Engineer: What surface does this antibody Fv cover on its target, immunity protein 8 of a polymorphic toxin system from Umezawaea?
The target sequence is MEASLFALVSVDDELAVFAYGMEIADGDKTDVVIYRRDPESRKTMFGLHESVARAVRFCSRHAQVKVLWLEDELDQRAEPA
The starting design is VH: EVQLVESGGGLVQPGGSLRLSCAASGFTFSGHYMSWVRQAPGKGLEWVSVIRNSRSIYYADSVKGRFTISRHNSKNTLYLQMNSLRAEDTAVYYCARSDFMIDVWGQGTTVTVSS VL: DIVMTQSPSFLSASVGDRVTITCRASQGVIKDNIAWYQQKPGKAPKLLIYALDLLESGVPSRFSGSGSGTEFTLTISSLQPEDFATYYCQQLGPHRRLTFGQGTKLEIK

Co-folded model of the target and the binder:
């Protein structure tokens, strides 16, 4: 089982985070969890999707977003010379 | 505008080496999976390799042990080091953004392996 | 590795025809990791459909995708002159391994 963190960010401003997500791969099964705080209602929202592509399309109903995969701090030390 | 531009293709003898480069622009390069995909003359598409970071590097069996994918995130550049080249490696090589499908392709650079 | 097999390998059709191209996986695959590409001679491929049935921006609605399990299809509901090209299916496997079908060349009759 592997987990990869990502952000859904505005296509116009990569600092404008729409949501955070995690892709969980377990053999041939993939689950995607999305976390978002709605800026107007302030409600916390969770989504479960079968893929990152589905999550992106679902979130794109409200704002143009793209995936930005997040690196942990240990990977920054391993960047090639 | 999102762009990928490959370079470094050329004519090389069997057993030789060649390094391909791909310059990325218009997006945050470090936040994406990147692939090399090749197409031999008159043939279909063949995935070659993918990288996200040091822990996420994978190769097609046909190139494993001979090719090395790498990236330099501060230079927005993807690389493919190709060693021990064979005639069957002759192809157009595409740089590709490949997070879950390929939404951005480069124009390709041609590698010819011939005596 | 998963093998993707397209049929037919070659198709001759007329403008206005309905065209169906099939891609079969050697084992079950995640349907949301299925994509389709169009490639014209001398050009890089272009994404048409991702996540099984979602159209990429700017792709005409005459293109559609479907399938489940091991069998997936691309359909062009009314073939246009600009649709004569080679089409590839693709699946995304574990560890971001991509596998393409061998291609289907669609030519004008």

Analyst: It covers a helix, neighbouring strands and nearby loops. Every structure and effect here comes from a model's assessment of the interface, and nothing is measured. Heavy and light chain residues carry H: and L:, numbered sequentially along each chain, while target residues have no prefix.

Engineer: What about H:Gly31 to Trp? The glycine makes a backbone-to-backbone hydrogen bond with Trp69.

Analyst: That is predicted to be severely damaging, and the model finds no reliable placement for the antibody. With the backbones so close, there is probably no room for an indole ring.

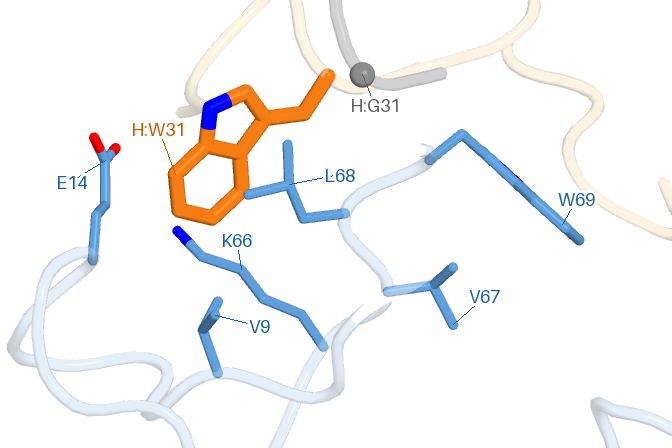
H:Gly31 to Trp is shown near Leu68 and Trp69, with the old side chain gray, the new one orange and target residues blue. The close-ups each come from a single predicted structure, whose polar contacts are dashed; the description keeps to bonds found in a majority of the models.

Engineer: H:Arg52 rests against Trp69 and hydrogen bonds to the Leu70 backbone. How does H:Arg52 to Leu fare?

Analyst: The variant is predicted to bind more weakly. Leucine keeps the Trp69 contact, and H:Ser70 now touches Pro80, but the hydrogen bond is gone. Packing alone seems insufficient here.

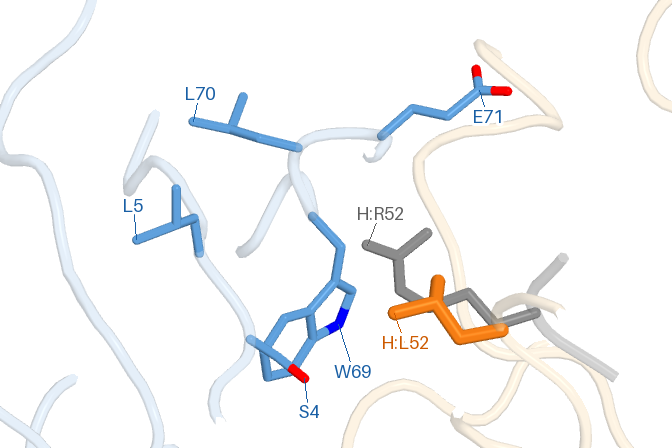
H:Arg52 to Leu is shown with Ser4, Trp69, Leu70 and Glu71.

Engineer: Take H:Thr28 to Ile with H:Ser54 to Gly. The threonine touches Leu68 and bonds to Glu14 through both backbone and side chain, while the serine has no lasting contact.

Analyst: The pair is predicted to be advantageous and becomes the parent sequence, the best so far, on which further changes build. Isoleucine keeps the backbone bond and lies against Glu14 and Leu68, while H:His32 gains a hydrogen bond to Glu14. The glycine makes no consistent contact. Better nonpolar packing may help, but the two effects cannot be separated.

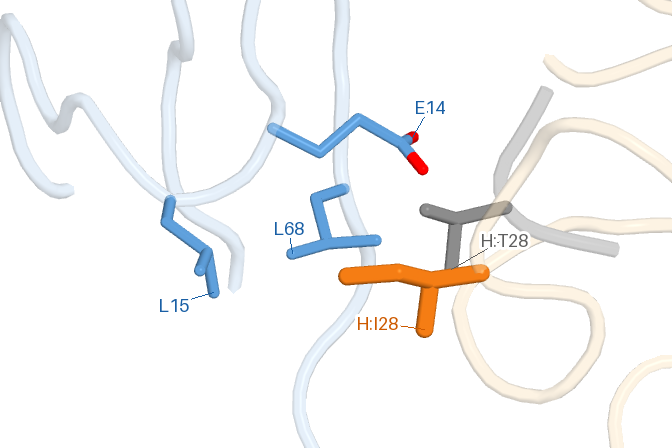
H:Thr28 to Ile is shown with Glu14, Leu15 and Leu68.

Engineer: And L:Asp32 to Glu? The aspartate sits against Ala53 and Arg54, forms a salt bridge with Arg54, and lies near the like charge of Glu50.

Analyst: This variant is predicted to bind much more tightly, so it is the new parent sequence. Glutamate still touches Ala53 and Arg54 and remains near Glu50, but its salt bridge is now with Arg57. L:Ile30 gains contact with Ser51, L:Asn33 hydrogen bonds to that serine, and L:Lys31 ends up near Arg57. The extra methylene probably lets the acid reach along the helix while the loop settles against it.

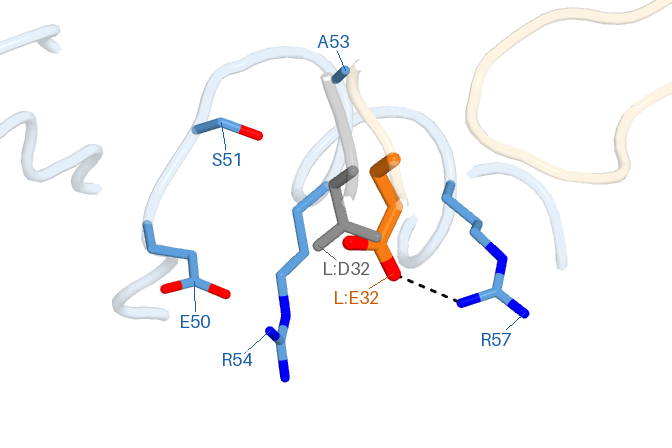
L:Asp32 to Glu is shown with Glu50, Ser51, Ala53, Arg54 and Arg57.

Engineer: That leaves L:Lys31 beside another positive charge, Arg57. What does L:Lys31 to Glu do?

Analyst: It is predicted to be tolerated, with no real gain, and the lysine stays. A salt bridge to Arg57 forms, but that arginine already pairs with L:Glu32 and L:Asp53, so another acid may add little.

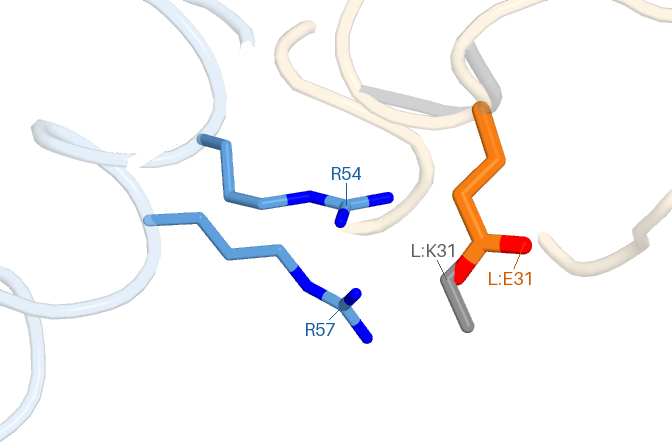
L:Lys31 to Glu is shown with Arg54 and Arg57.

Engineer: H:Ser56 has no regular partner on the target. What about H:Ser56 to Arg?

Analyst: Predicted binding is about the same, so the change is not kept. Arginine forms a salt bridge with Glu2 and hydrogen bonds to Ser4 and the Ala3 backbone. The cost of ordering and desolvating a long side chain may offset those bonds.

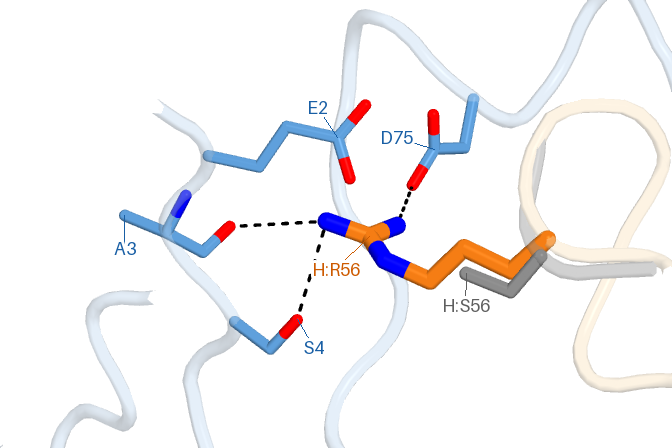
H:Ser56 to Arg is shown with Glu2, Ala3, Ser4 and Asp75.

Engineer: Consider H:Ile28 to His, H:Arg52 to Ile and H:Arg97 to Glu together. H:Ile28 contacts Glu14 and Leu68, and H:Arg97 sits near the similarly charged Lys66. In this parent, H:Arg52 touches Trp69, bonds to Ser4 and pairs with Glu71.

Analyst: The combination is predicted to be very damaging, leaving no dependable model of the complex. Losing H:Arg52 is a plausible cause, given the leucine result, but the other changes could contribute.

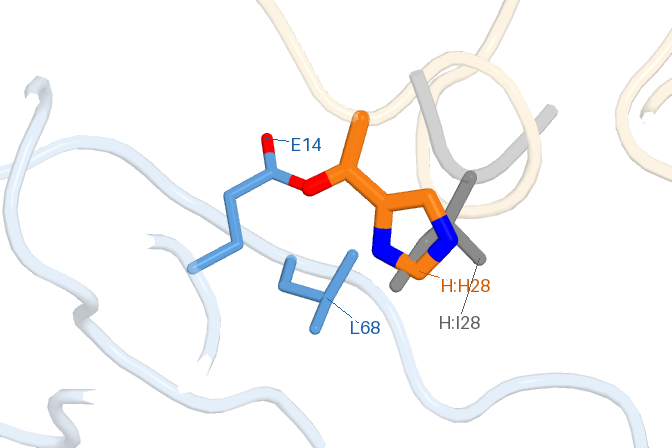
H:Ile28 to His is shown with Glu14 and Leu68.

Engineer: What about H:Arg52 to His alone, at that position among Ser4, Trp69 and Glu71?

Analyst: Weaker binding is predicted, and arginine stays. Histidine touches Trp69 but loses the Ser4 bond and the Glu71 salt bridge. Like leucine, it apparently lacks the reach and charge to serve the polar groups around the tryptophan.

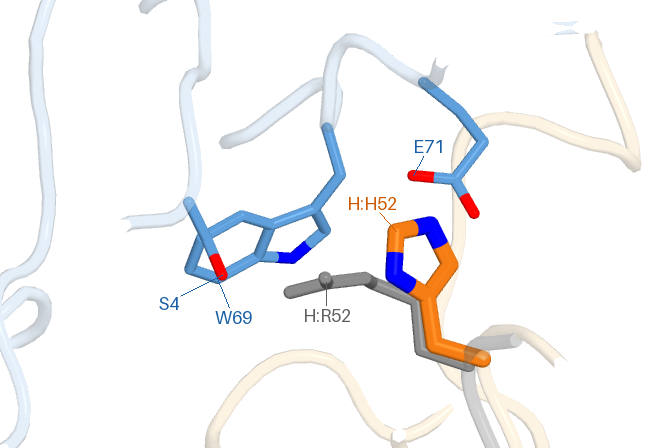
H:Arg52 to His is shown with Ser4, Trp69 and Glu71.

Engineer: Now L:Tyr50 to Trp with L:Asp53 to Glu. The tyrosine grazes Val56, and the aspartate forms a salt bridge with Arg57.

Analyst: This variant is predicted to bind far more weakly and is dropped. Tryptophan packs against Val56, and glutamate keeps the Arg57 bridge. However, L:Ile30 loses Glu50 and Ser51, and L:Asn33 loses its Ser51 bond. The added bulk may push that loop off the helix, though neither change can be blamed alone.

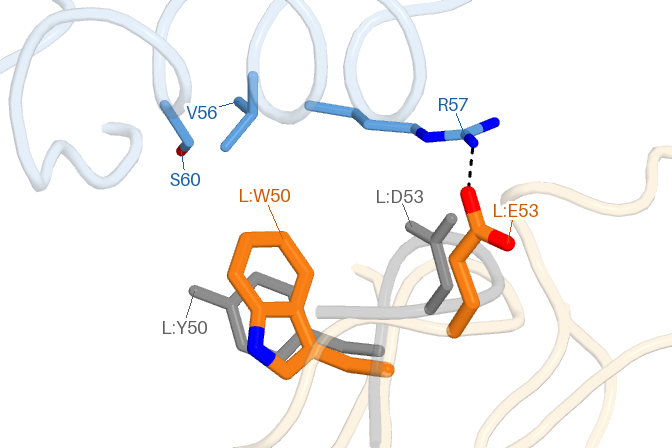
L:Tyr50 to Trp and L:Asp53 to Glu are shown with Val56, Arg57 and Ser60.

Engineer: H:Asn53 only brushes Glu71 and Asp75. How does H:Asn53 to Gln do?

Analyst: It is predicted to be damaging, so the parent sequence stands. Glutamine gains a hydrogen bond to the Leu70 backbone, and the contacts do not explain the decline.

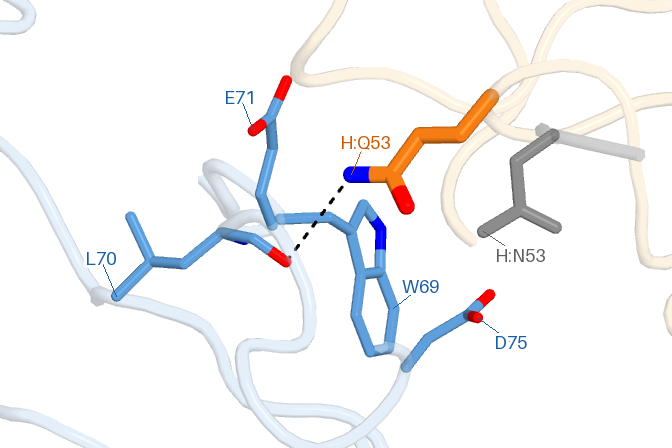
H:Asn53 to Gln is shown with Trp69, Leu70, Glu71 and Asp75.

Engineer: Suppose H:Gly31 to Ile, L:Leu54 to Thr and L:Arg96 to Trp come together. The glycine bonds to the Trp69 backbone, and the leucine lies against Arg57 and Ser60. The arginine touches Trp69 and pairs with Glu23.

Analyst: They are predicted to be heavily damaging, and no trustworthy binding arrangement emerges. Crowding at H:31 could account for it, which leaves the light chain changes unjudged.

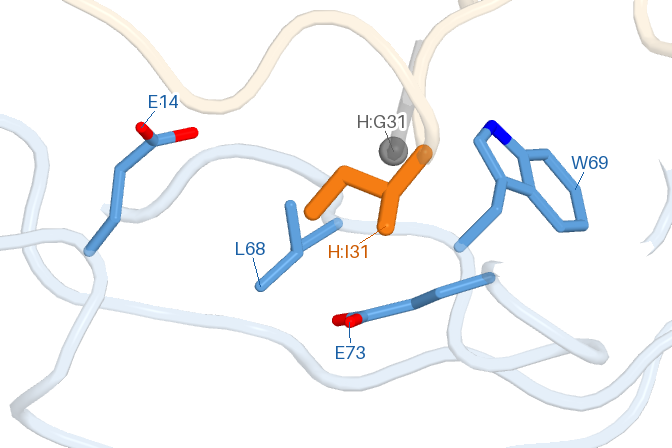
H:Gly31 to Ile is laid onto the parent's pose, with Glu14, Leu68, Trp69 and Glu73.

Engineer: What of H:Gly31 to Phe, L:Ile30 to Tyr and L:Leu54 to Val? The glycine meets Trp69, the isoleucine Glu50 and Ser51, and the leucine Arg57 and Ser60.

Analyst: Much weaker binding is predicted, with the antibody's position again uncertain. A ring at H:31 probably obstructs the backbone pairing, although the other changes also disturb existing contacts.

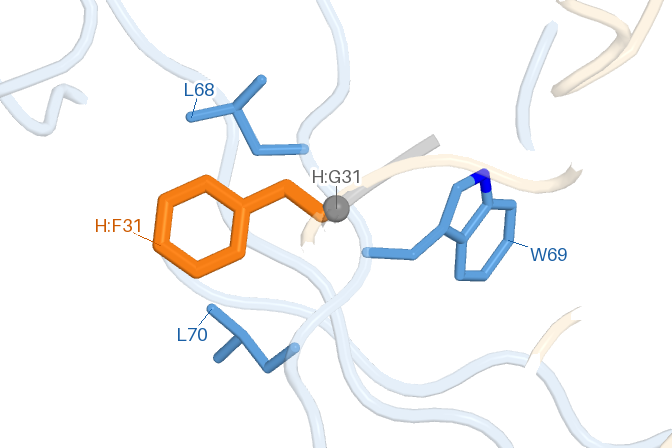
H:Gly31 to Phe is shown with Leu68, Trp69 and Leu70.

Engineer: And H:Gly31 to Thr with L:Pro94 to Met? The glycine has its Trp69 bond, and the proline rests on Asp28.

Analyst: This too is predicted to be severely damaging, with no convincing docked structure. Even threonine may be too large there, though the proline's loss could matter. None of these glycine replacements is carried forward.

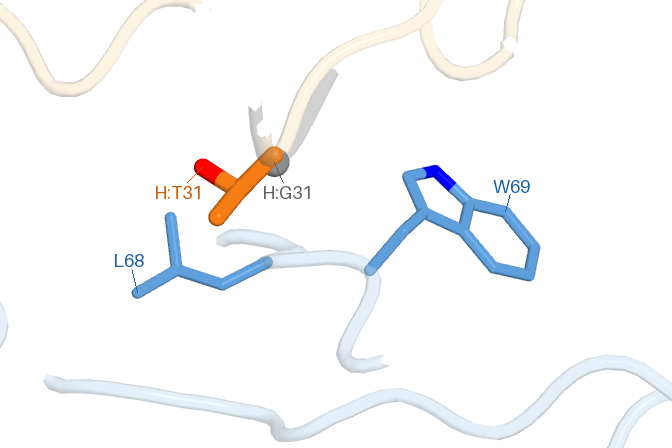
H:Gly31 to Thr is shown with Leu68 and Trp69.

Engineer: Take L:Asn33 to Leu with L:Leu52 to Glu. The asparagine hydrogen bonds to Ser51, and the leucine has only a glancing contact with Arg57.

Analyst: The variant is predicted to bind more weakly and is set aside. The new leucine touches Ala53, the glutamate pairs with Arg57, and the heavy chain gains contacts at Val67, Leu68 and Asp75. But the Ser51 bond goes, L:Ile30 leaves Glu50 and Ser51, and H:Phe100 leaves Val56. Those losses along the helix probably outweigh the gains.

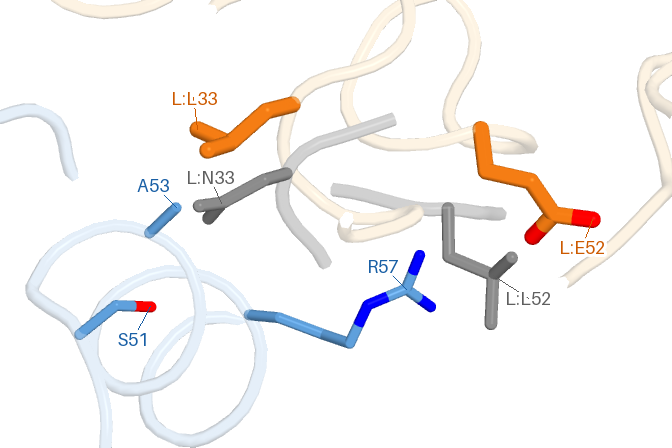
L:Asn33 to Leu and L:Leu52 to Glu are shown with Ser51, Ala53 and Arg57.

Engineer: What about H:Asn53 to Lys, where the asparagine skims Glu71 and Asp75?

Analyst: It is predicted to be tolerated but no better, so asparagine remains. Lysine lies against Glu71 without forming a salt bridge. Since glutamine fares worse, length alone does not explain this position.

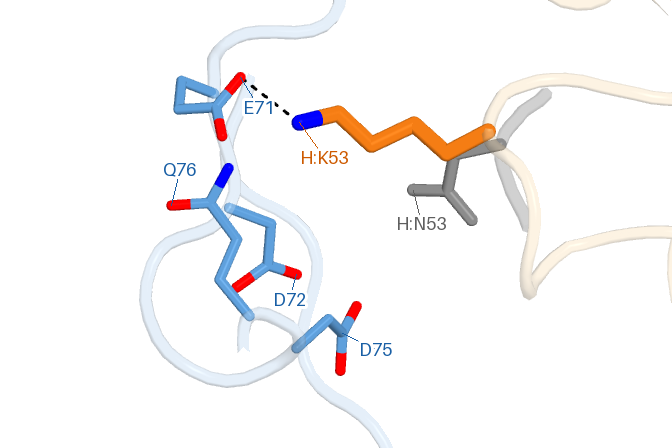
H:Asn53 to Lys is shown with Glu71, Asp72, Asp75 and Gln76.

Engineer: Consider H:Ser56 to Asn, L:Leu92 to Val and L:Arg96 to Tyr. The serine and leucine have no persistent contacts, while the arginine touches Trp69 and forms a salt bridge with Glu23.

Analyst: Together they are predicted to be advantageous, and all are kept. Asparagine hydrogen bonds to Glu2, valine makes no stable contact, and H:His32 gains packing against Leu68. Tyrosine lies against Glu23 and Trp69 and hydrogen bonds to Glu23. Its ring and hydroxyl may suit that mixed surface, but no single change can be credited.

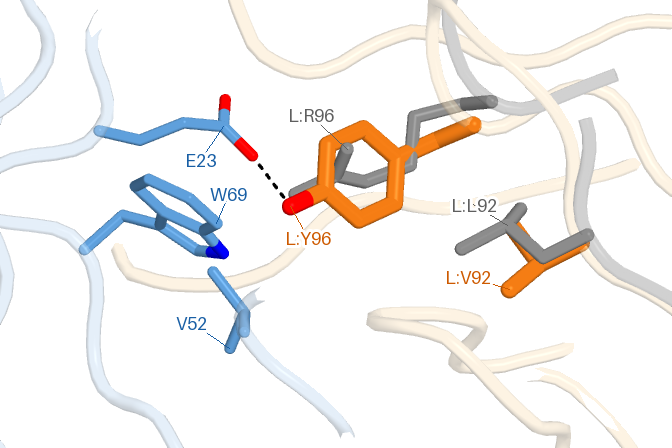
L:Arg96 to Tyr and L:Leu92 to Val are shown with Glu23, Val52 and Trp69.

Engineer: Which design is best overall?

Analyst: That last variant, carrying H:Ile28, H:Gly54, H:Asn56, L:Glu32, L:Val92 and L:Tyr96. Its interface is modelled with confidence, and it is predicted to bind much more tightly than the starting design.
Its sequence is VH: EVQLVESGGGLVQPGGSLRLSCAASGFIFSGHYMSWVRQAPGKGLEWVSVIRNGRNIYYADSVKGRFTISRHNSKNTLYLQMNSLRAEDTAVYYCARSDFMIDVWGQGTTVTVSS VL: DIVMTQSPSFLSASVGDRVTITCRASQGVIKENIAWYQQKPGKAPKLLIYALDLLESGVPSRFSGSGSGTEFTLTISSLQPEDFATYYCQQVGPHYRLTFGQGTKLEIK

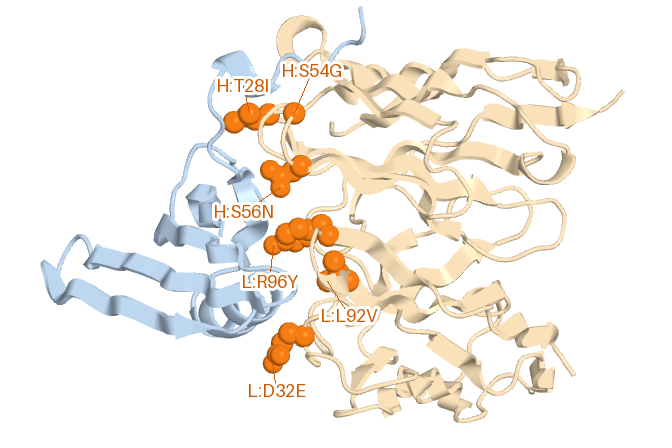
The final complex is shown with the target pale blue, the binder pale orange and side chains that differ from the start as orange spheres.

Engineer: So what does this target want from a binder?

Analyst: Around Trp69, the predictions favor glycine at H:31 for close backbone pairing and arginine at H:52 to reach Ser4 and Glu71. H:Tyr33, H:Asp99 and L:Tyr96 also meet that tryptophan. Nearby, the best design places nonpolar H:Ile28 against Leu68, polar H:Asn56 at Glu2 and positive H:Arg55 at Asp75.

On the helix, they favor glutamate at L:32, the clearest single gain, which pairs with both Arg54 and Arg57 in the final model. H:Phe100 covers the nonpolar patch of Val52, Ala53, Val56 and Val67, while L:Ile30 and the amide of L:Asn33 hold Ser51.

They argue against bulk at H:31, shorter uncharged residues at H:52, and changes that cost the Ser51 contacts. Extra salt bridges from L:31 or H:56 bring no predicted benefit, so a new contact is not in itself an improvement.